Designing an antibody against a DUF951 protein

The binder covers an arginine-rich surface made of strands and neighbouring cysteine-bearing loops on a DUF951 domain-containing protein from Aminiphilus. It is an antibody Fv, with a heavy (VH) and a light (VL) variable domain. All structures and binding outcomes here are computed, not measured.

Target sequence: MSAKMGYYRNPIEPGTLLELKKKHPCGSRIWEVVRVGVLIRVRCRVCGRCLDMEPLALRSAVLGEAEK

Starting design: VH: EVQLVESGGGLIQPGGSLRLSCSASEFTFDDDRLTWVRQAPGKGLEWVSIIATSEIISYADSVKGRFSISRDDSRNTLYLQMNSLRAEDTAVYYCARDSVYSYNSGSGEGFDIWGQGTMVTVSS VL: QSALTQPPSASGSPGQSVTISCTGTRSDIGDDKYVSWYQQHPGKAPKLIISEDSIRPSGVPARFSGSKSGNRASLTVSGLQTEDEADYYCSSKIKGTAAEVFGTGTKVTVL

Modelled complex:
Amino acid sequence: MSAKMGYYRNPIEPGTLLELKKKHPCGSRIWEVVRVGVLIRVRCRVCGRCLDMEPLALRSAVLGEAEK
Amino acid sequence: EVQLVESGGGLIQPGGSLRLSCSASEFTFDDDRLTWVRQAPGKGLEWVSIIATSEIISYADSVKGRFSISRDDSRNTLYLQMNSLRAEDTAVYYCARDSVYSYNSGSGEGFDIWGQGTMVTVSS
Amino acid sequence: QSALTQPPSASGSPGQSVTISCTGTRSDIGDDKYVSWYQQHPGKAPKLIISEDSIRPSGVPARFSGSKSGNRASLTVSGLQTEDEADYYCSSKIKGTAAEVFGTGTKVTVL
């Protein structure tokens, strides 16, 4: 039985670069995974602002992986 | 109570150097962004510098090349090294922090904790 | 990168409403930019009173409200009280950087 969810399925580990659907107000969509736990912490690559997100919310917000 | 406390201000001659410190009490910096903001007597707020990580640092054009921001999370302390000081650097210097936000919690962006400031006077 | 422009002063009697504008250049304030507002009493540190255009942090009275439309942000103080006499600054992020910019400041006087 397949679940039809529009979400990112690859492993999420510290150092993973993700392009998210929502722009940060500094104008960047590129976020680095900083910490993985009950919440996933991501950091904006341009301004350094950090967000804590629920794992499924993050996976649903991903447009794709970004290159190193 | 959660506080930031600046220290290291004082009177210095032009061309001198001074190091400001900003210590946190009852919280740790963790992944917070930390900033210095100054205010000349009778004037408005002027952003000076911000540090998120050792690779994410920015300076106002007016201080670039003369000031250096750093943080030591093991000491829970933010620093501002000020070199080649000028009369126009005379101001109260505040430190402030912008904390980590939960994406789904409705937390706001902005500097929510400020110190009370330390006065730097650059005069002959 | 340009300063955010605010009127130098605004005034009202107790109980009235005062609105302060914060106007940027074309890229300083827009639909995808957040504006913050800070209150500063004489001799004190600034205090964040509005985050992300319109969010009130915990402990900020409901009489403070923020809004944004186009390149203009506004802070409204309704039911003005004597303790609201202070300087007010807007702030925004400079696009593509970690840098911040403050508005020119507005002195609010309660008559």

Numbering is sequential along each chain rather than by an antibody scheme. Binder residues are marked VH or VL, and unmarked residues are the target's. Each trial mutates the running best, initially the starting design, and is compared with it.

Is binding lost with VH N104R + VL E52N + VL G96A? Yes, predicted binding declines. In CDR-H3, VH Asn104 only grazes Glu54, whereas arginine forms a salt bridge with it and reaches Leu39. VL Asn52 gives up the glutamate's salt bridge to Arg49, while VL Ala96 keeps the backbone hydrogen bond to Cys26. Elsewhere, VH Asp31 and VL Lys93 lose contact with target cysteines. These losses may outweigh the gains, but no single mutation can be blamed.

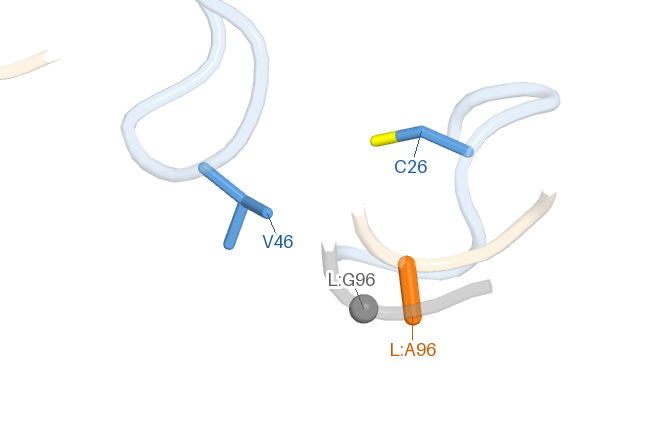
VL G96A near Cys26 and Val46, with the old side chain in gray, the new one in orange and target residues in blue. Only one of the repeated predictions is pictured each time, with dashes for its possible hydrogen bonds; some don't hold up in repeat predictions, and the text doesn't count them.

How would you characterise the outcome of VL Y34K? Predicted binding is essentially unchanged. Lysine rests against Pro25 as the CDR-L1 tyrosine does, so an aromatic ring seems dispensable here. VH Glu109 gains a hydrogen bond to His24, while VL Glu52 loses its salt bridge to Arg49 and VL Lys93 leaves Cys47. The starting design stays.

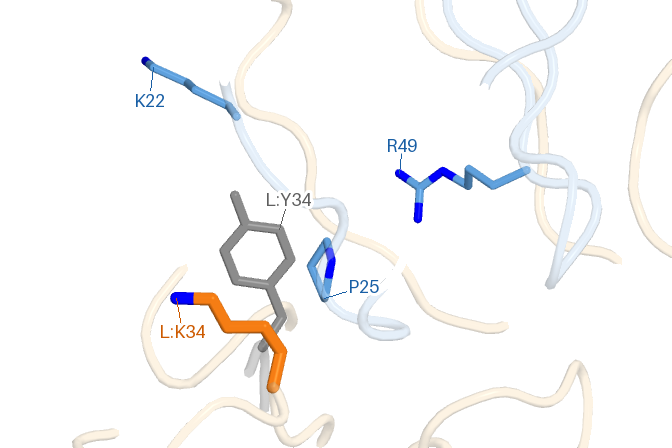
VL Y34K with Lys22, Pro25 and Arg49 of the target.

What is your best estimate: does VH I56A strengthen, weaken or preserve binding? It weakens it, by this prediction. In CDR-H2, VH Ile56 lies against Cys47 and Gly48. Alanine is probably too short to cover that patch, although the variant cannot be docked reliably enough to show this.

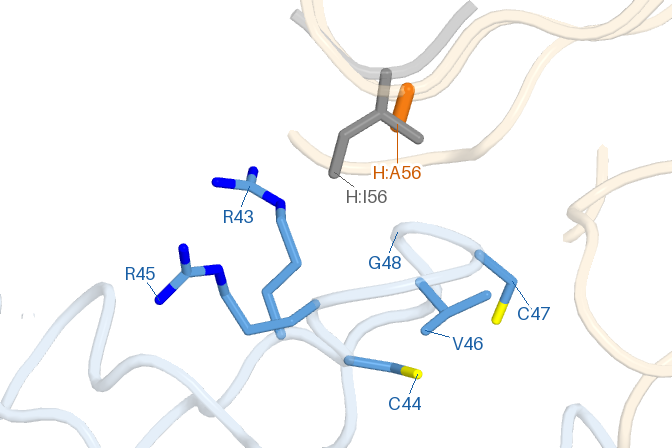
VH I56A beside the target stretch from Arg43 to Gly48.

Does VH Y103F make this a better binder? No, it is predicted to be no different. This CDR-H3 tyrosine only brushes Asp52, and phenylalanine brushes Asp52 and Glu54. The missing hydroxyl apparently contributes little, and the mutation is not kept.

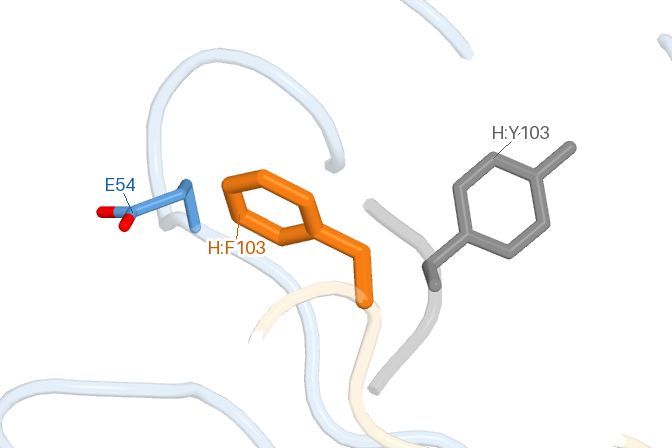
VH Y103F near Glu54, with the old binder laid onto the new pose.

Does the VH I56E + VL K93Y + VL T97L variant outperform the running best? No, it is predicted to underperform badly, and its placement is uncertain. Before mutation, VH Ile56 covers Cys47 and Gly48, VL Lys93 meets His24, Cys26 and Cys47, and VL Thr97 skims the same cysteines and Val46. Putting a charge on a nonpolar contact could be costly, as could enlarging the CDR-L3 residues, but the effects cannot be separated.

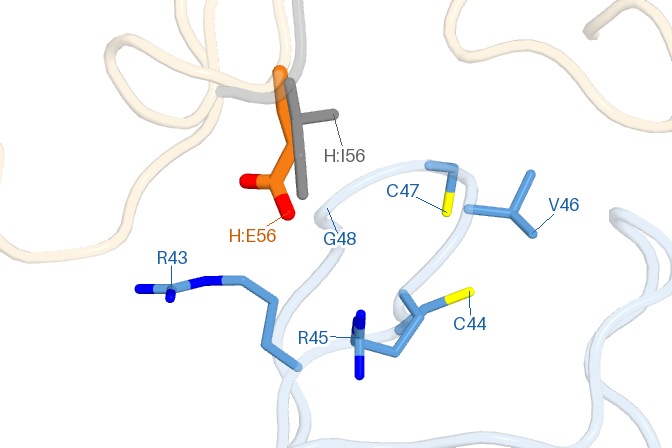
VH I56E with the target residues from Arg43 to Gly48.

Is VH T53E predicted to strengthen or weaken binding? It is predicted to weaken it greatly. VH Thr53 in CDR-H2 sits against Arg43, so glutamate might seem a natural partner. Yet no dependable pose emerges. The site may suit a compact, neutral side chain, since an opposite charge helps only when the geometry accommodates it.

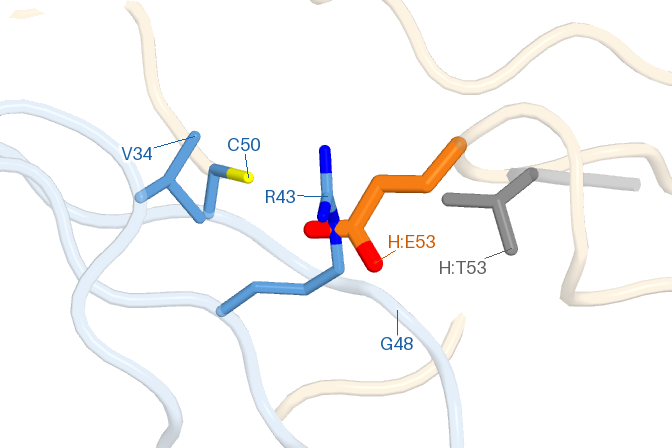
VH T53E laid onto the earlier design's pose, near Val34, Arg43, Gly48 and Cys50.

Is binding lost with VH D31E + VH R33Y + VH N104S? Yes, predicted binding falls steeply, leaving no trustworthy pose. In CDR-H1, VH Asp31 forms salt bridges with Arg41 and Arg43, and VH Arg33 hydrogen-bonds to the Cys47 backbone while lying along Gly48 and Arg49. VH Asn104 is peripheral. Disturbing the CDR-H1 contacts is the likelier cause, though the trial isolates none of the mutations.

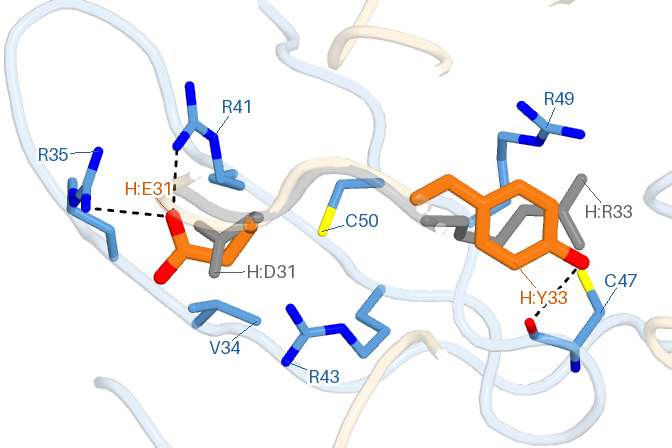
VH D31E + VH R33Y near Arg35, Arg41, Arg43, Cys47, Arg49 and Cys50.

How would you characterise the outcome of VL K93Q? Predicted binding improves. The CDR-L3 lysine touches His24, Cys26 and Cys47, whereas glutamine retains Cys47 and hydrogen-bonds to Arg49. Replacing a positive charge with a hydrogen-bond acceptor plausibly suits this basic surface. VH Glu109 also gains a hydrogen bond to His24. The improvement comes even though VL Glu52 loses its salt bridge and VH Arg33 lies close to the like-charged Arg49. This becomes the running best.

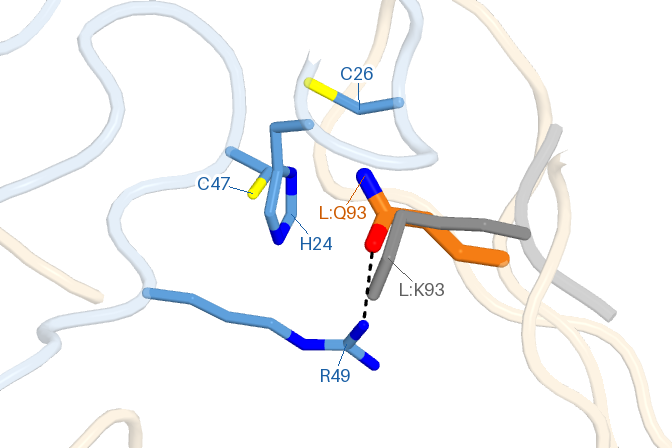
VL K93Q with His24, Cys26, Cys47 and Arg49.

Would you estimate that VH E109M strengthens, weakens or preserves binding? It strengthens it, by this prediction. Methionine gives up the CDR-H3 glutamate's salt bridge to Arg49 and hydrogen bond to His24, and instead nestles against Pro25 and Arg49. A flexible nonpolar chain may serve better here because it can cover the proline ring and the arginine's hydrocarbon stem without the cost of stripping water from a charge. The mutation joins VL K93Q in the running best.

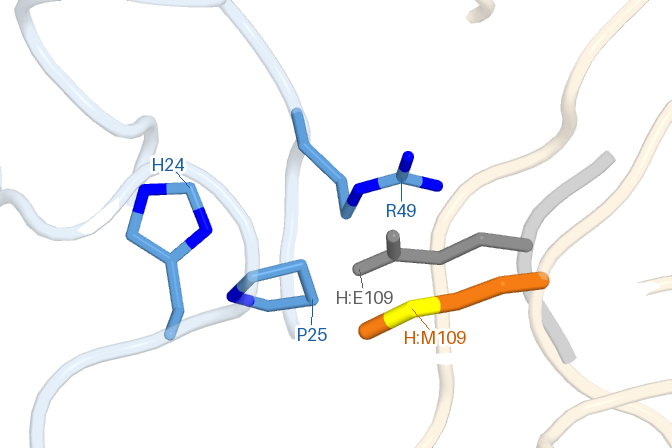
VH E109M with His24, Pro25 and Arg49.

Does VH D31K make this a better binder? No, it is predicted to make a far worse one. Aspartate pairs with Arg41 and Arg43 and touches Cys50. Lysine instead leans on Val34, with a backbone hydrogen bond to Arg43. Reversing the charge among arginines probably turns attraction into repulsion, and new contacts from VH Tyr103 to Leu51 and Met53 do not compensate.

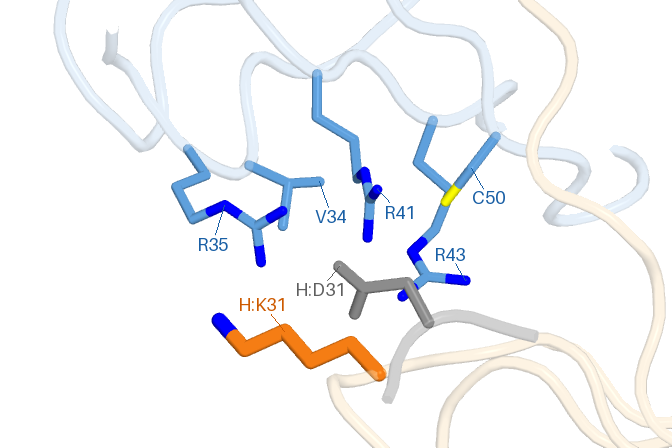
VH D31K with Val34, Arg35, Arg41, Arg43 and Cys50.

Does the VH A52Q variant outperform the running best? No, it is predicted to underperform by a wide margin. Both alanine and glutamine touch Gly48 from CDR-H2, so the contacts do not explain the drop. Crowding is one possibility, since a glycine lets its partner approach very closely.

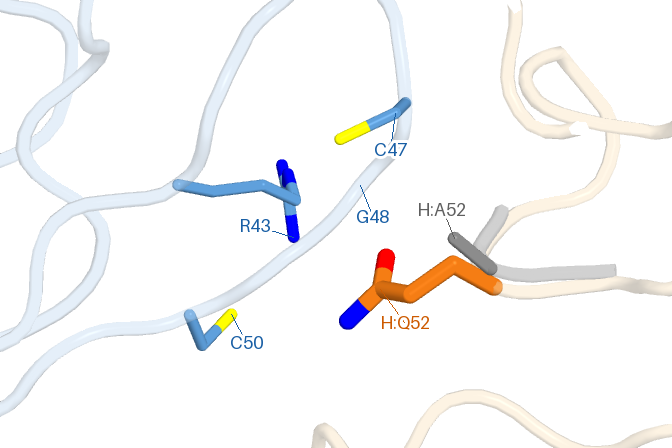
VH A52Q with Arg43, Cys47, Gly48 and Cys50.

Is VH D30E + VH D31P + VL Y34F predicted to strengthen or weaken binding? It is predicted to weaken it. VH Asp30 forms salt bridges with Arg35 and Arg41, but the longer glutamate finds no stable partner. VH Pro31 still touches Arg41 and Cys50 but has no charge to offer, while VL Phe34 keeps the Pro25 contact. The lost CDR-H1 salt bridges are the likely cause, though their shares are unknown.

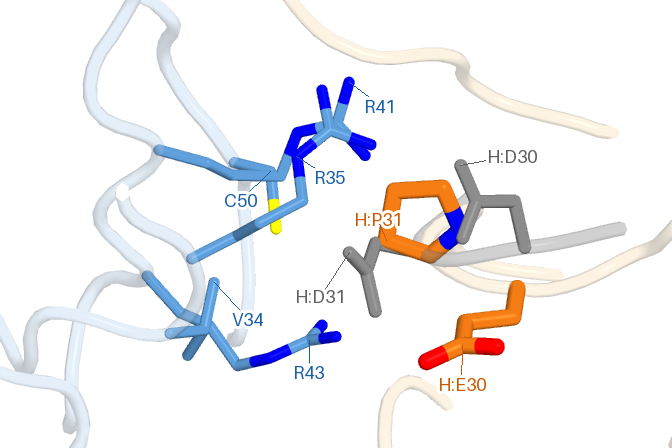
VH D31P + VH D30E with Val34, Arg35, Arg41, Arg43 and Cys50.

Is binding lost with VL Y34Q + VL A98S + VL E100Y? No, it is predicted to be gained. VL Gln34 largely withdraws from Pro25. In CDR-L3, VL Ser98 keeps alanine's contact with Cys47, and VL Tyr100 hydrogen-bonds to Arg49, which the glutamate scarcely reaches. Further contacts appear from VH Arg33 to Cys47, VH Met109 to His24 and VL Lys33 to Lys23. Tyrosine's reach may help, but the credit belongs to the set, and all three mutations enter the running best.

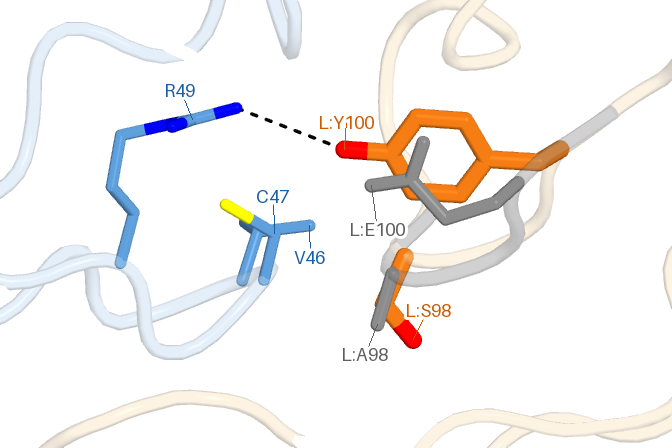
VL A98S + VL E100Y with Val46, Cys47 and Arg49.

How would you characterise the outcome of VL G96S? Predicted binding is about the same. Serine preserves the backbone hydrogen bond to Cys26, as alanine does earlier, so that bond apparently does not require glycine. VL Gln34 settles against Pro25 while VL Lys33 leaves Lys23. The running best stays.

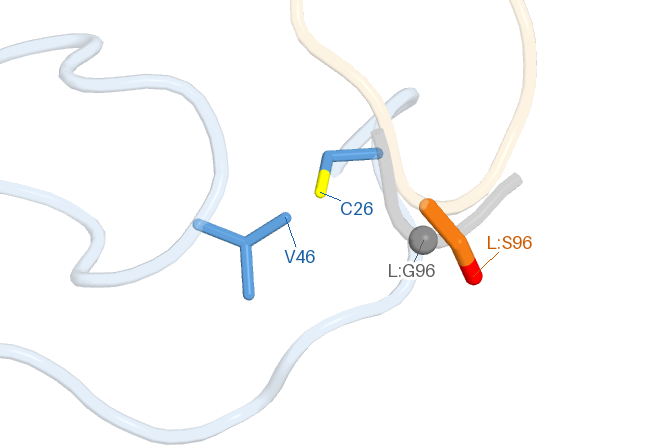
VL G96S with Cys26 and Val46.

What is your best estimate for VH T53D + VH Y101N + VH N104Q: stronger, weaker or preserved binding? Much weaker, by this prediction. VH Asp53 turns threonine's contact with Arg43 into salt bridges with Arg43 and Arg45, but approaches the like-charged Glu32. VH Tyr101 lies against Leu51 and makes backbone hydrogen bonds with Cys50 and Asp52, whereas asparagine only skims them. VH Gln104 stays peripheral. VH Glu55 gains a salt bridge to Arg45, but VH Asp30 loses those to Arg35 and Arg41. The new ion pairs seem a poor trade for the established contacts, though no mutation is isolated.

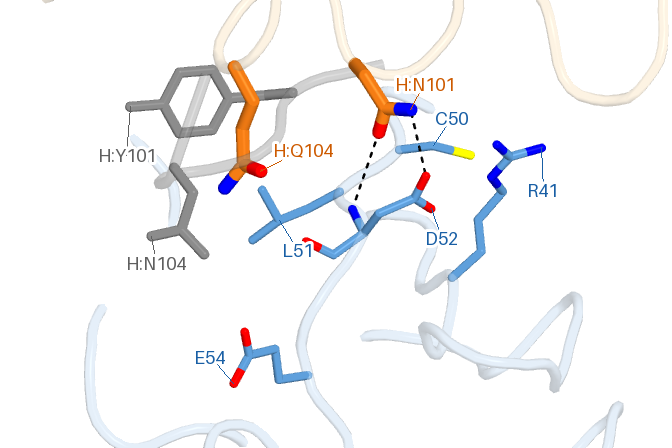
VH Y101N + VH N104Q with Arg41, Cys50, Leu51, Asp52 and Glu54.

The best design overall carries VH E109M and VL Y34Q + K93Q + A98S + E100Y. It is predicted to bind far better than the starting design, with moderate confidence in the modelled interface.

Final design: VH: EVQLVESGGGLIQPGGSLRLSCSASEFTFDDDRLTWVRQAPGKGLEWVSIIATSEIISYADSVKGRFSISRDDSRNTLYLQMNSLRAEDTAVYYCARDSVYSYNSGSGMGFDIWGQGTMVTVSS VL: QSALTQPPSASGSPGQSVTISCTGTRSDIGDDKQVSWYQQHPGKAPKLIISEDSIRPSGVPARFSGSKSGNRASLTVSGLQTEDEADYYCSSQIKGTSAYVFGTGTKVTVL

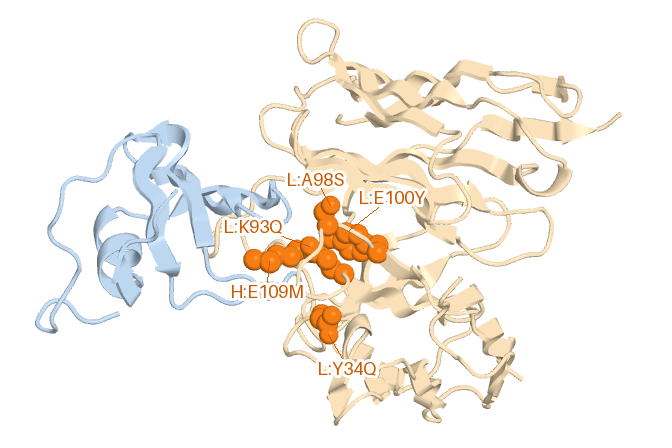
The whole final complex, with the target pale blue, the binder pale orange and side chains that differ from the start as orange spheres.

What, then, does this target want? The predictions favor aspartates at VH 30 and 31 facing Arg35, Arg41 and Arg43. Around Arg43, Cys47 and Gly48, they favor a small residue at VH 52, a compact neutral one at VH 53 and a sizeable hydrophobic one at VH 56. The best model also retains VH Arg33 against the Cys47 backbone, VH Val100 and VH Tyr101 along the strand from Cys50 to Asp52, and the backbone bond from VL 96 to Cys26.

Around Arg49, where VH Asp98 supplies a salt bridge, the predictions favor nonpolar methionine at VH 109 and neutral hydrogen-bonding partners: glutamine at VL 93 and, less certainly, tyrosine at VL 100. VL 34, VL 96 and VH 103 tolerate some substitution. The predictions argue against a positive charge at VH 31, bulk at VH 52, a shortened side chain at VH 56, and adding an acid at VH 53 merely because an arginine is near.